# Substitutions in a nanobody designed against an anti-sigma factor antagonist

Target, an anti-sigma factor antagonist from Coriobacteriia: MDVNIAVDYFGGEAVLKLGGHLNTNTAADLEEALEPVFERTNKVVLDFADLEYLSSAGLRVLVATQKRVTAAEGALRIVNASDDIREVFDITGLIDVFDVE

Starting nanobody, numbered sequentially along the chain: QVQLQESGGGLVQPGGSLRLSCAASGYDAGIKVMNWVRQAPGEGREWVSGISAKGKFSYYADSVKGRFTIARDNVKNTLYLLMDSLKSDDTAVYYCARPGEGDTGPGRYSYWGQGTQVTVSS

Predicted complex (target, then binder):
Amino acid sequence: MDVNIAVDYFGGEAVLKLGGHLNTNTAADLEEALEPVFERTNKVVLDFADLEYLSSAGLRVLVATQKRVTAAEGALRIVNASDDIREVFDITGLIDVFDVE
Amino acid sequence: QVQLQESGGGLVQPGGSLRLSCAASGYDAGIKVMNWVRQAPGEGREWVSGISAKGKFSYYADSVKGRFTIARDNVKNTLYLLMDSLKSDDTAVYYCARPGEGDTGPGRYSYWGQGTQVTVSS
């Protein structure tokens, strides 16, 4: 219970606001929250404004989410990522994989 | 295959409450994302609510947020819609629905119940 996920739908996009820690346990929560989302849209926004920490397990789920969106011919955008999280994306090379705004 | 059967509809006054049920049966009636969809007279279908397979996450159309609650009992393979503070605009046939295997993309449901009528008298 160390991630909060709030979902809203705007203009054909699903906006998932993540708060707290995205780790091994809470990565499964993100996957479950996305199940109904993909039945309604293939355009996903992950809002990291309240996200405090991102583990390697969290990164793997983000990569899996990007692959799923790409397979559905949709789009994934990551917004409001902190400087620390952006640095993680840079170091891992994932800044070129994700649409980080 | 999966069979879906709604029940619990009826005539209710504005401000009233109803609980709808959807019993799922058949070979592939297992744990899947489930949805409520409604259709008012002369209108297209309107998605009302959805719930994740394990029931941890529930989603609602803006028109019903705060008034409707989706729930599921995965032991009984039953989906519920608890409707409070009903308005005349909620008058519709209510369906439970889910995608079949191989269904992809938004709003693609292969399995539908026969529907249950909800009428909110004005």

All structures and effects on binding were computational predictions, and none was measured.

(1) S52N was flagged as probably binding far more loosely than the starting design, which was the current lead. Binder S52, in CDR2, had hydrogen-bonded to target E32 and rested against E32 and P36, about one helical turn apart. With asparagine, the nanobody could not be placed reliably on the target, so no new contacts could be assigned. The longer amide side chain may not have fitted the space that serine occupied against the helix. The substitution was dropped.

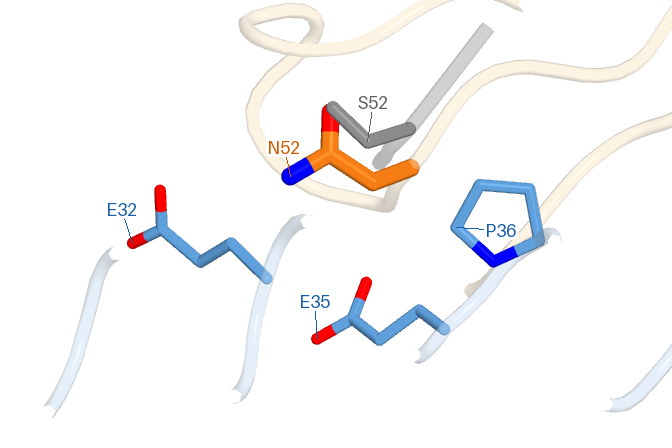
Binder substitution S52N, with the old side chain in gray, the new one in orange, and target E32, E35 and P36 in blue. The close-ups each come from a single predicted structure, whose polar contacts are dashed; the text goes by what most predictions agree on, which may be fewer bonds.

(2) Due to V33I, the interaction was predicted to be undermined. Binder V33, in CDR1, had lain against target E35, P36 and E39, whereas the isoleucine variant gave no dependable model of the complex. Isoleucine is nonpolar and beta-branched like valine but has one more carbon, which suggested that there was little spare room against this part of the helix. Valine was retained.

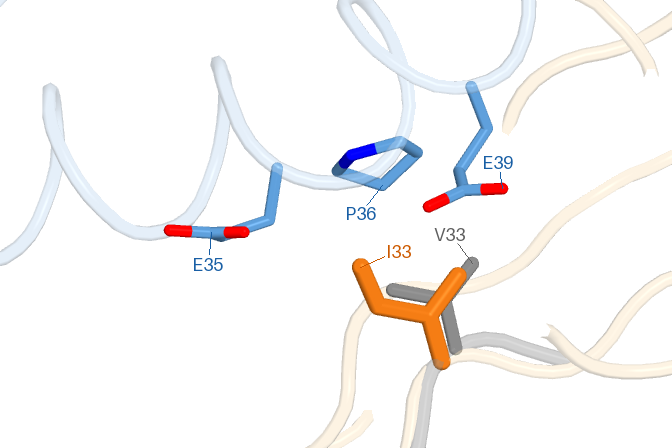
Binder substitution V33I beside target E35, P36 and E39.

(3) In the V33H variant, binding was predicted to be far weaker than in the current lead. The position of the nanobody was again too uncertain to show what replaced the valine contacts with target E35, P36 and E39. Histidine is both bulkier and more polar than valine. Together with the isoleucine result, this pointed to a preference for a compact nonpolar group against the proline ring and the aliphatic parts of the glutamates. The lead was unchanged.

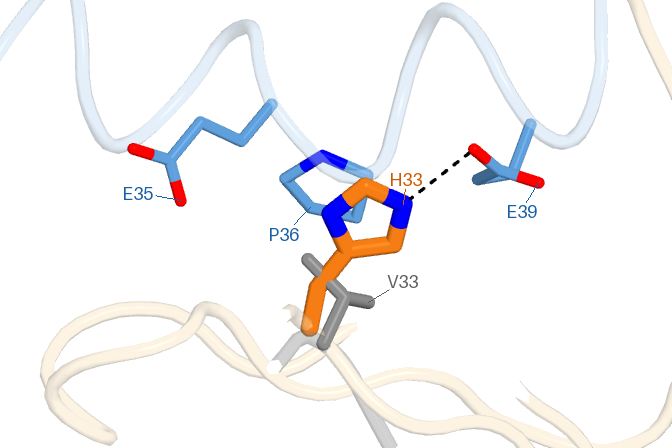
Binder substitution V33H with target E35, P36 and E39.

(4) F57L was flagged as likely to loosen binding greatly. The ring of binder F57, in CDR2, had spanned target I5 on a strand and D29, E32 and A33 on the helix. No trustworthy arrangement of the complex emerged with leucine. Because leucine is also hydrophobic, the size and flat shape of the ring probably mattered beyond its nonpolar character. The substitution was not carried forward.

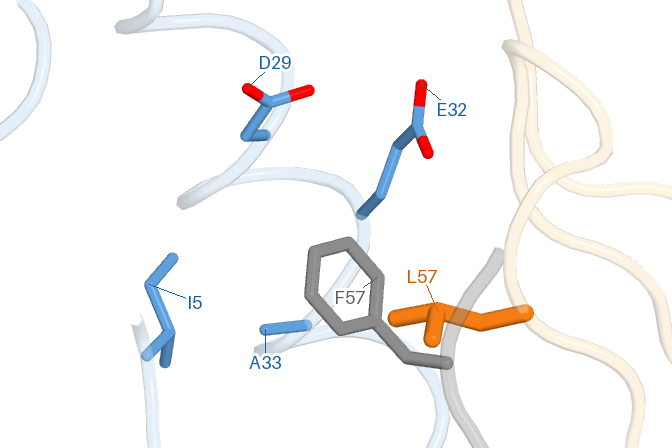
Binder substitution F57L among target I5, D29, E32 and A33.

(5) Due to S52Y, the modelled interaction was severely undermined. Serine had supplied a hydrogen bond to target E32 and close contact with E32 and P36, but the tyrosine complex was too poorly defined for a comparison. Tyrosine also carries a hydroxyl, although at the far end of a large ring that presumably could not be accommodated so near the helix. Serine was kept.

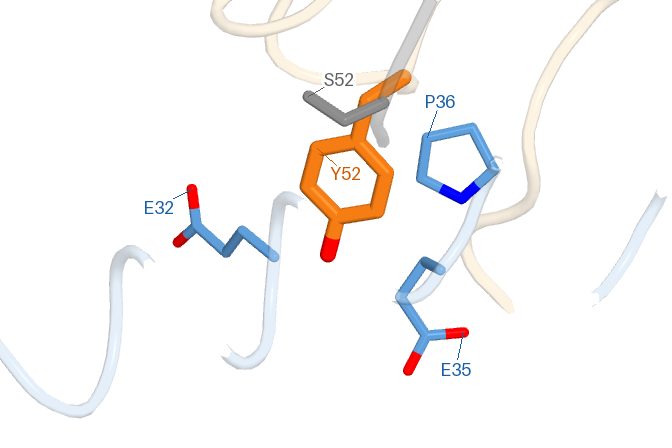
Binder substitution S52Y beside target E32, E35 and P36.

(6) In the Y109R variant, predicted binding was weaker than in the current lead. Binder Y109, in CDR3, had only grazed target E39, and arginine made no persistent contact with the target. Elsewhere, the hydrogen bond from binder N35 to target E39 disappeared. A positive charge near the glutamate therefore did not yield a salt bridge, and the tyrosine may have helped to position neighboring binder residues around E39. The variant was set aside.

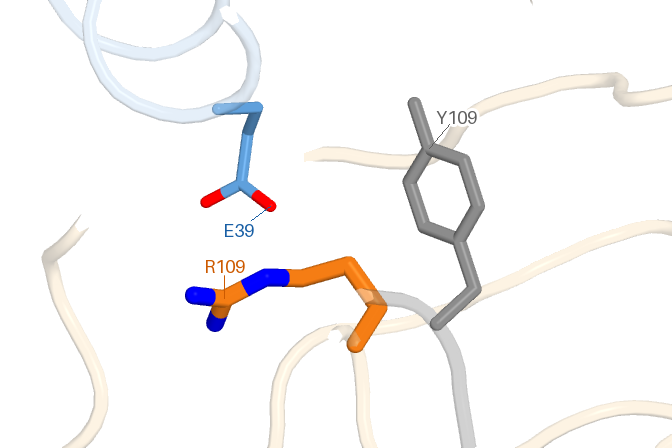
Binder substitution Y109R with target E39.

(7) E101P was flagged as probably binding more tightly than the current lead. Neither glutamate nor proline at this CDR3 position was in sustained contact with the target, so the contacts did not explain the gain. Proline may have restricted the loop to a useful conformation, or the removal of a negative charge may have eased the approach to an acidic surface. The variant became the current lead.

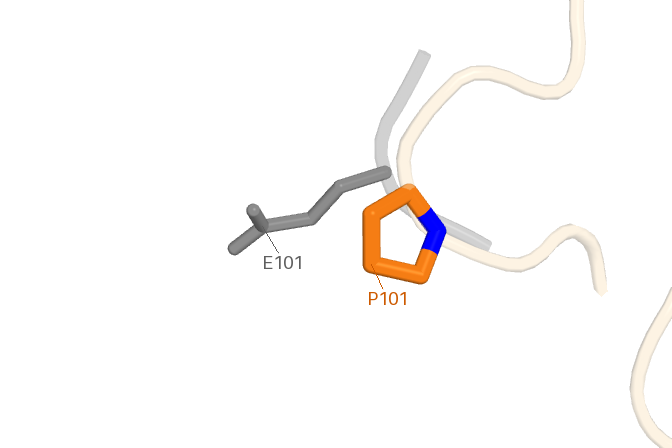
Binder substitution E101P, with no target residue close enough to be drawn.

(8) Due to P99R, the interaction was predicted to be reinforced. Binder P99, in CDR3, had simply rested against target E39. Arginine kept that contact and added a salt bridge to E39 and a hydrogen bond to the backbone of target F38. Binder Y109 also settled against E39. A long, positively charged hydrogen-bond donor plausibly suited this end of the helix, where it could reach both a carboxylate and the main chain. The current lead now carried P99R+E101P.

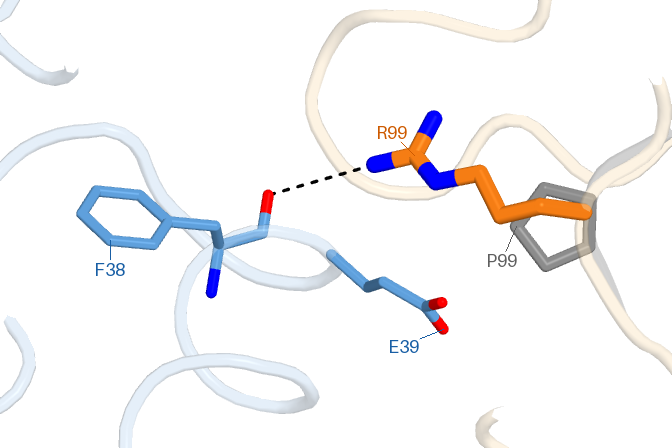
Binder substitution P99R beside target F38 and E39.

(9) In the S52D variant, binding was computed to be weaker than in the current lead. Aspartate still touched target P36, but it lost the serine hydrogen bond to target E32 and placed a negative charge next to that glutamate. The backbone hydrogen bonds from binder A53 to target E35 and from binder K54 to E32 were also lost, as was the packing of binder K56 against target D29. A new salt bridge between K54 and E32 evidently did not compensate. Repulsion and extra bulk may both have disturbed CDR2, and the substitution was dropped.

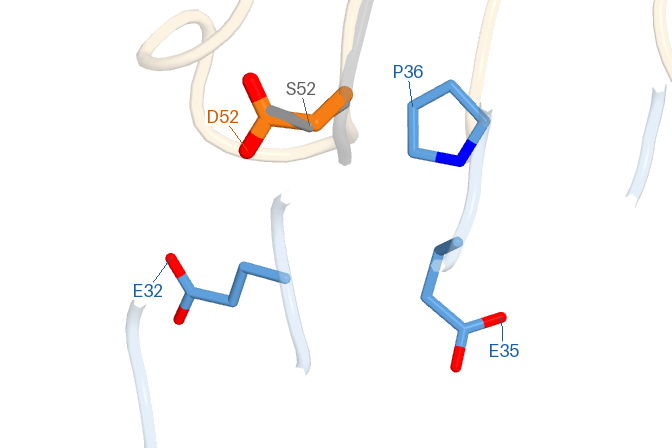
Binder substitution S52D with target E32, E35 and P36.

(10) Y59V was flagged as probably indistinguishable in binding from the current lead. Binder Y59, in CDR2, had contacted target V7, A33 and P36 and hydrogen-bonded to the backbone of A33. Valine kept V7 and P36, lost A33 and reached target Y9 on the strand, while the backbone hydrogen bond from binder K54 to target E32 was lost. Nonpolar contact across the strand and helix thus seemed to matter more here than the tyrosine hydroxyl. With no predicted gain, tyrosine stayed in the lead.

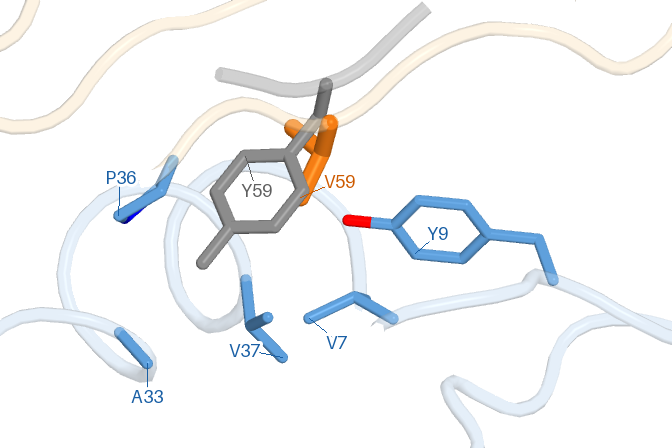
Binder substitution Y59V among target V7, Y9, A33, P36 and V37.

(11) Due to P106H, the computed interaction was undermined. Binder P106, in CDR3, had lain against target R40 and T41, where the helix gives way to a loop. Histidine kept both contacts and extended to target N42, and binder R99 gained a hydrogen bond to the backbone of target E39. However, binder Y109 no longer packed against E39. The added contacts did not account for the outcome, and the rigidity of proline may have been worth more to CDR3 than the reach of histidine. Proline was retained.

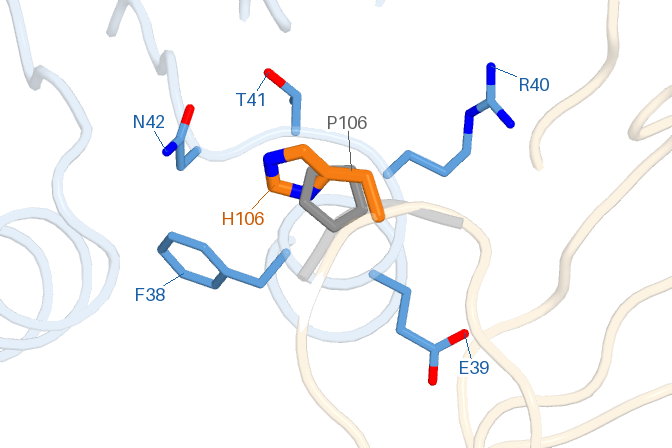
Binder substitution P106H with target F38, E39, R40, T41 and N42.

(12) In the R108E variant, binding was predicted to be stronger than in the current lead. Neither side chain at this CDR3 position engaged the target consistently, leaving the gain unexplained by contacts. An indirect effect on loop conformation was possible. This substitution added a negative charge whereas E101P had removed one, so net charge alone could not explain both. The current lead became P99R+E101P+R108E.

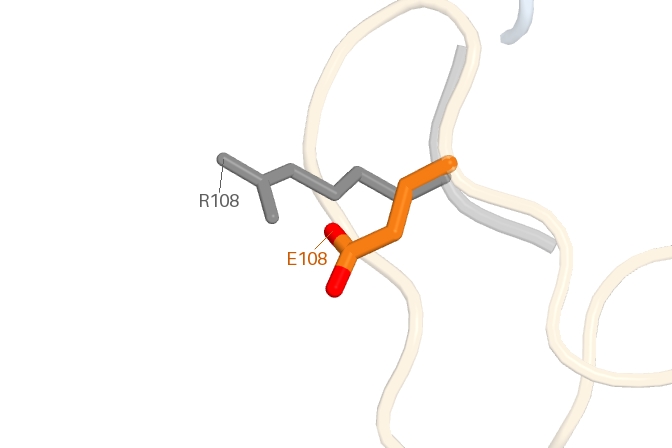
Binder substitution R108E, with no target residue near enough to be shown.

(13) F57L, now made in the lead with the altered CDR3, was flagged as probably binding far more loosely. Of the phenylalanine contacts with target I5, D29, E32 and A33, leucine preserved only A33. The packing of binder K56 also shifted from target D29 to E32. This agreed with variant 4 and supported the inference that the broad aromatic ring bridged strand and helix in a way that leucine could not. Phenylalanine was kept.

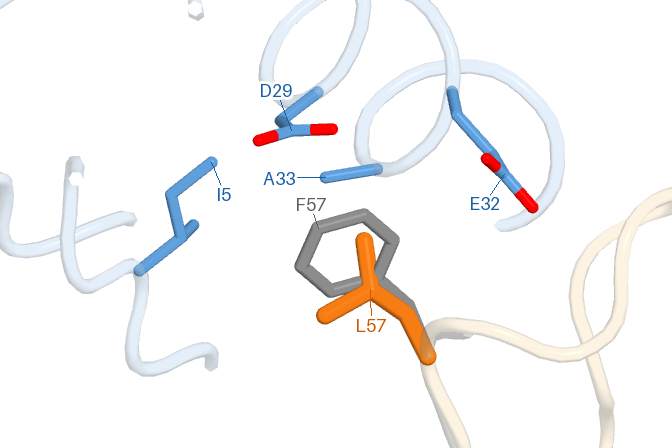
Binder substitution F57L beside target I5, D29, E32 and A33.

(14) Due to S52I, the interaction was expected to be greatly undermined. Isoleucine remained against target E32 and P36 but had no hydroxyl with which to hydrogen-bond to E32. Binder K54 and K56 both lost their backbone hydrogen bonds to that glutamate, and K56 no longer packed against target D29. New salt bridges formed from binder K32 to target E35 and from binder K54 to target E32. These apparently could not replace the hydrogen-bond network, which the larger side chain may have pushed apart. The lead was unchanged.

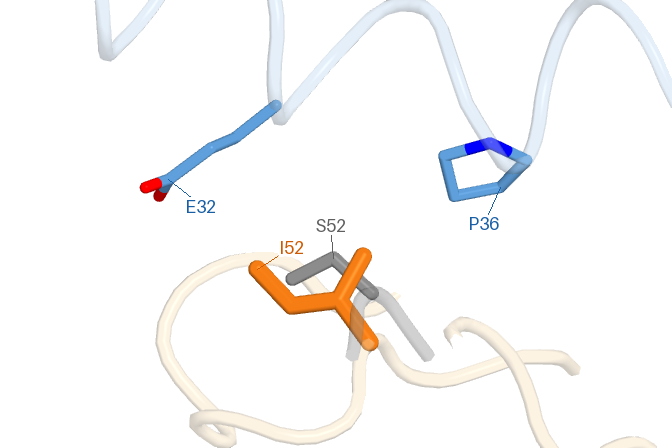
Binder substitution S52I with target E32 and P36.

(15) In the K56T variant, predicted binding was about as strong as in the current lead. Binder K56, in CDR2, had packed against target D29 and formed a salt bridge with it, while its backbone hydrogen-bonded to target E32. Threonine gave up D29, kept the backbone bond and added a side-chain hydrogen bond to E32, although binder K54 lost its backbone bond to E32. Either the salt bridge contributed little or the new bond offset the losses. The substitution was not adopted.

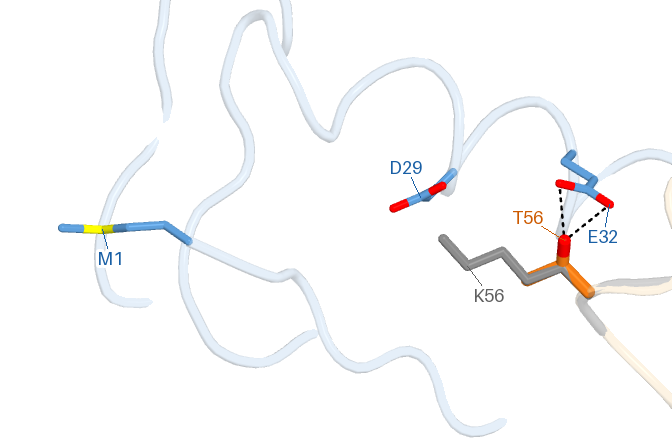
Binder substitution K56T with target M1, D29 and E32.

(16) S52T was flagged as probably binding far more loosely than the current lead. Threonine preserved both the hydrogen bond to target E32 and the contacts with E32 and P36. Binder Y59 gained a contact with target Y9, and binder K54 lost its backbone hydrogen bond to E32. That bond had also been lost in variants 10 and 15 without a net penalty, so the contacts did not explain so large an effect. Crowding by the added methyl group was a plausible cause, since every replacement tried at this position was larger than serine and fared worse. Serine was retained.

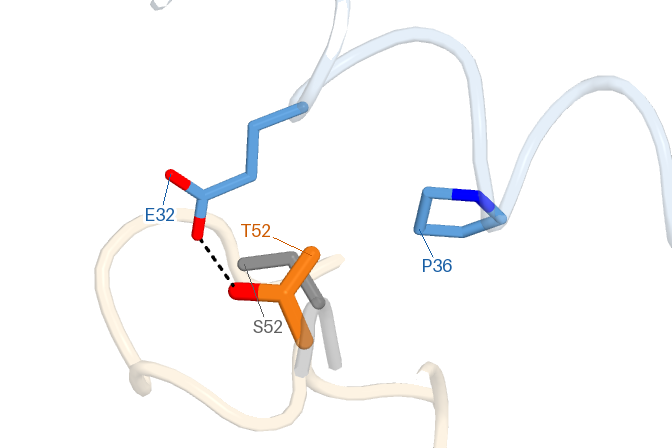
Binder substitution S52T beside target E32 and P36.

The best design overall was P99R+E101P+R108E, reached in variant 12. It was predicted to bind far better than the starting nanobody, and its interface was modelled with confidence.

Final nanobody sequence: QVQLQESGGGLVQPGGSLRLSCAASGYDAGIKVMNWVRQAPGEGREWVSGISAKGKFSYYADSVKGRFTIARDNVKNTLYLLMDSLKSDDTAVYYCARRGPGDTGPGEYSYWGQGTQVTVSS

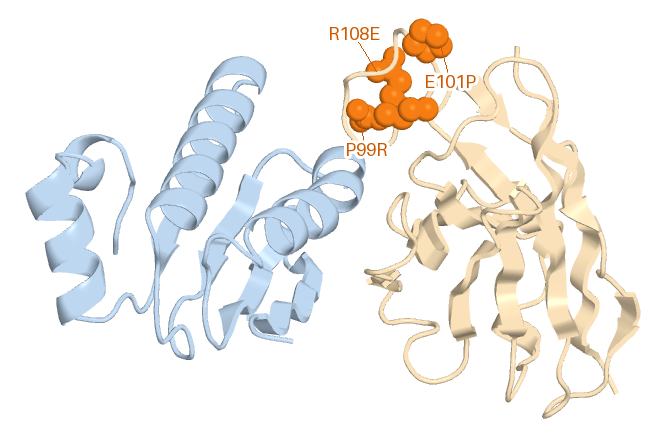
The whole final complex, with the target in pale blue, the binder in pale orange and the side chains that differ from the start as orange spheres.

The predictions favored a binder that fitted closely along the acidic helical surface of the target from D29 to R40 and extended onto the adjacent strand. Around target E32, they favored serine at binder position 52, supported by backbone hydrogen bonds from K54 and K56. They also preferred an aromatic ring at binder position 57 to span target I5 and the helix, and a compact valine at position 33 against target E35, P36 and E39. Binder positions 56 and 59 were more permissive, accepting threonine and valine, respectively, with little predicted change.

Around target E39, the favored design used a side-chain hydrogen bond from binder N35, a main-chain hydrogen bond from binder G107 and an arginine at position 99. Only the packing of R99 against E39 persisted in the final model, so its salt bridge was less certain. Proline was preferred to histidine at binder position 106, against target R40 and T41, and tyrosine to arginine at position 109. Binder P101 and E108 helped without lasting target contacts. In the framework, W47 touched target R40 and K65 paired with target D8, but like N35 and G107 these were never varied.

The predictions argued against enlarging binder residues 33 or 52, placing a negative charge beside target E32, or exchanging the ring at position 57 for leucine. Added contacts and salt bridges did not by themselves signal better predicted binding. The gains all came from changing CDR3 while leaving the closely fitted CDR1 and CDR2 residues in place.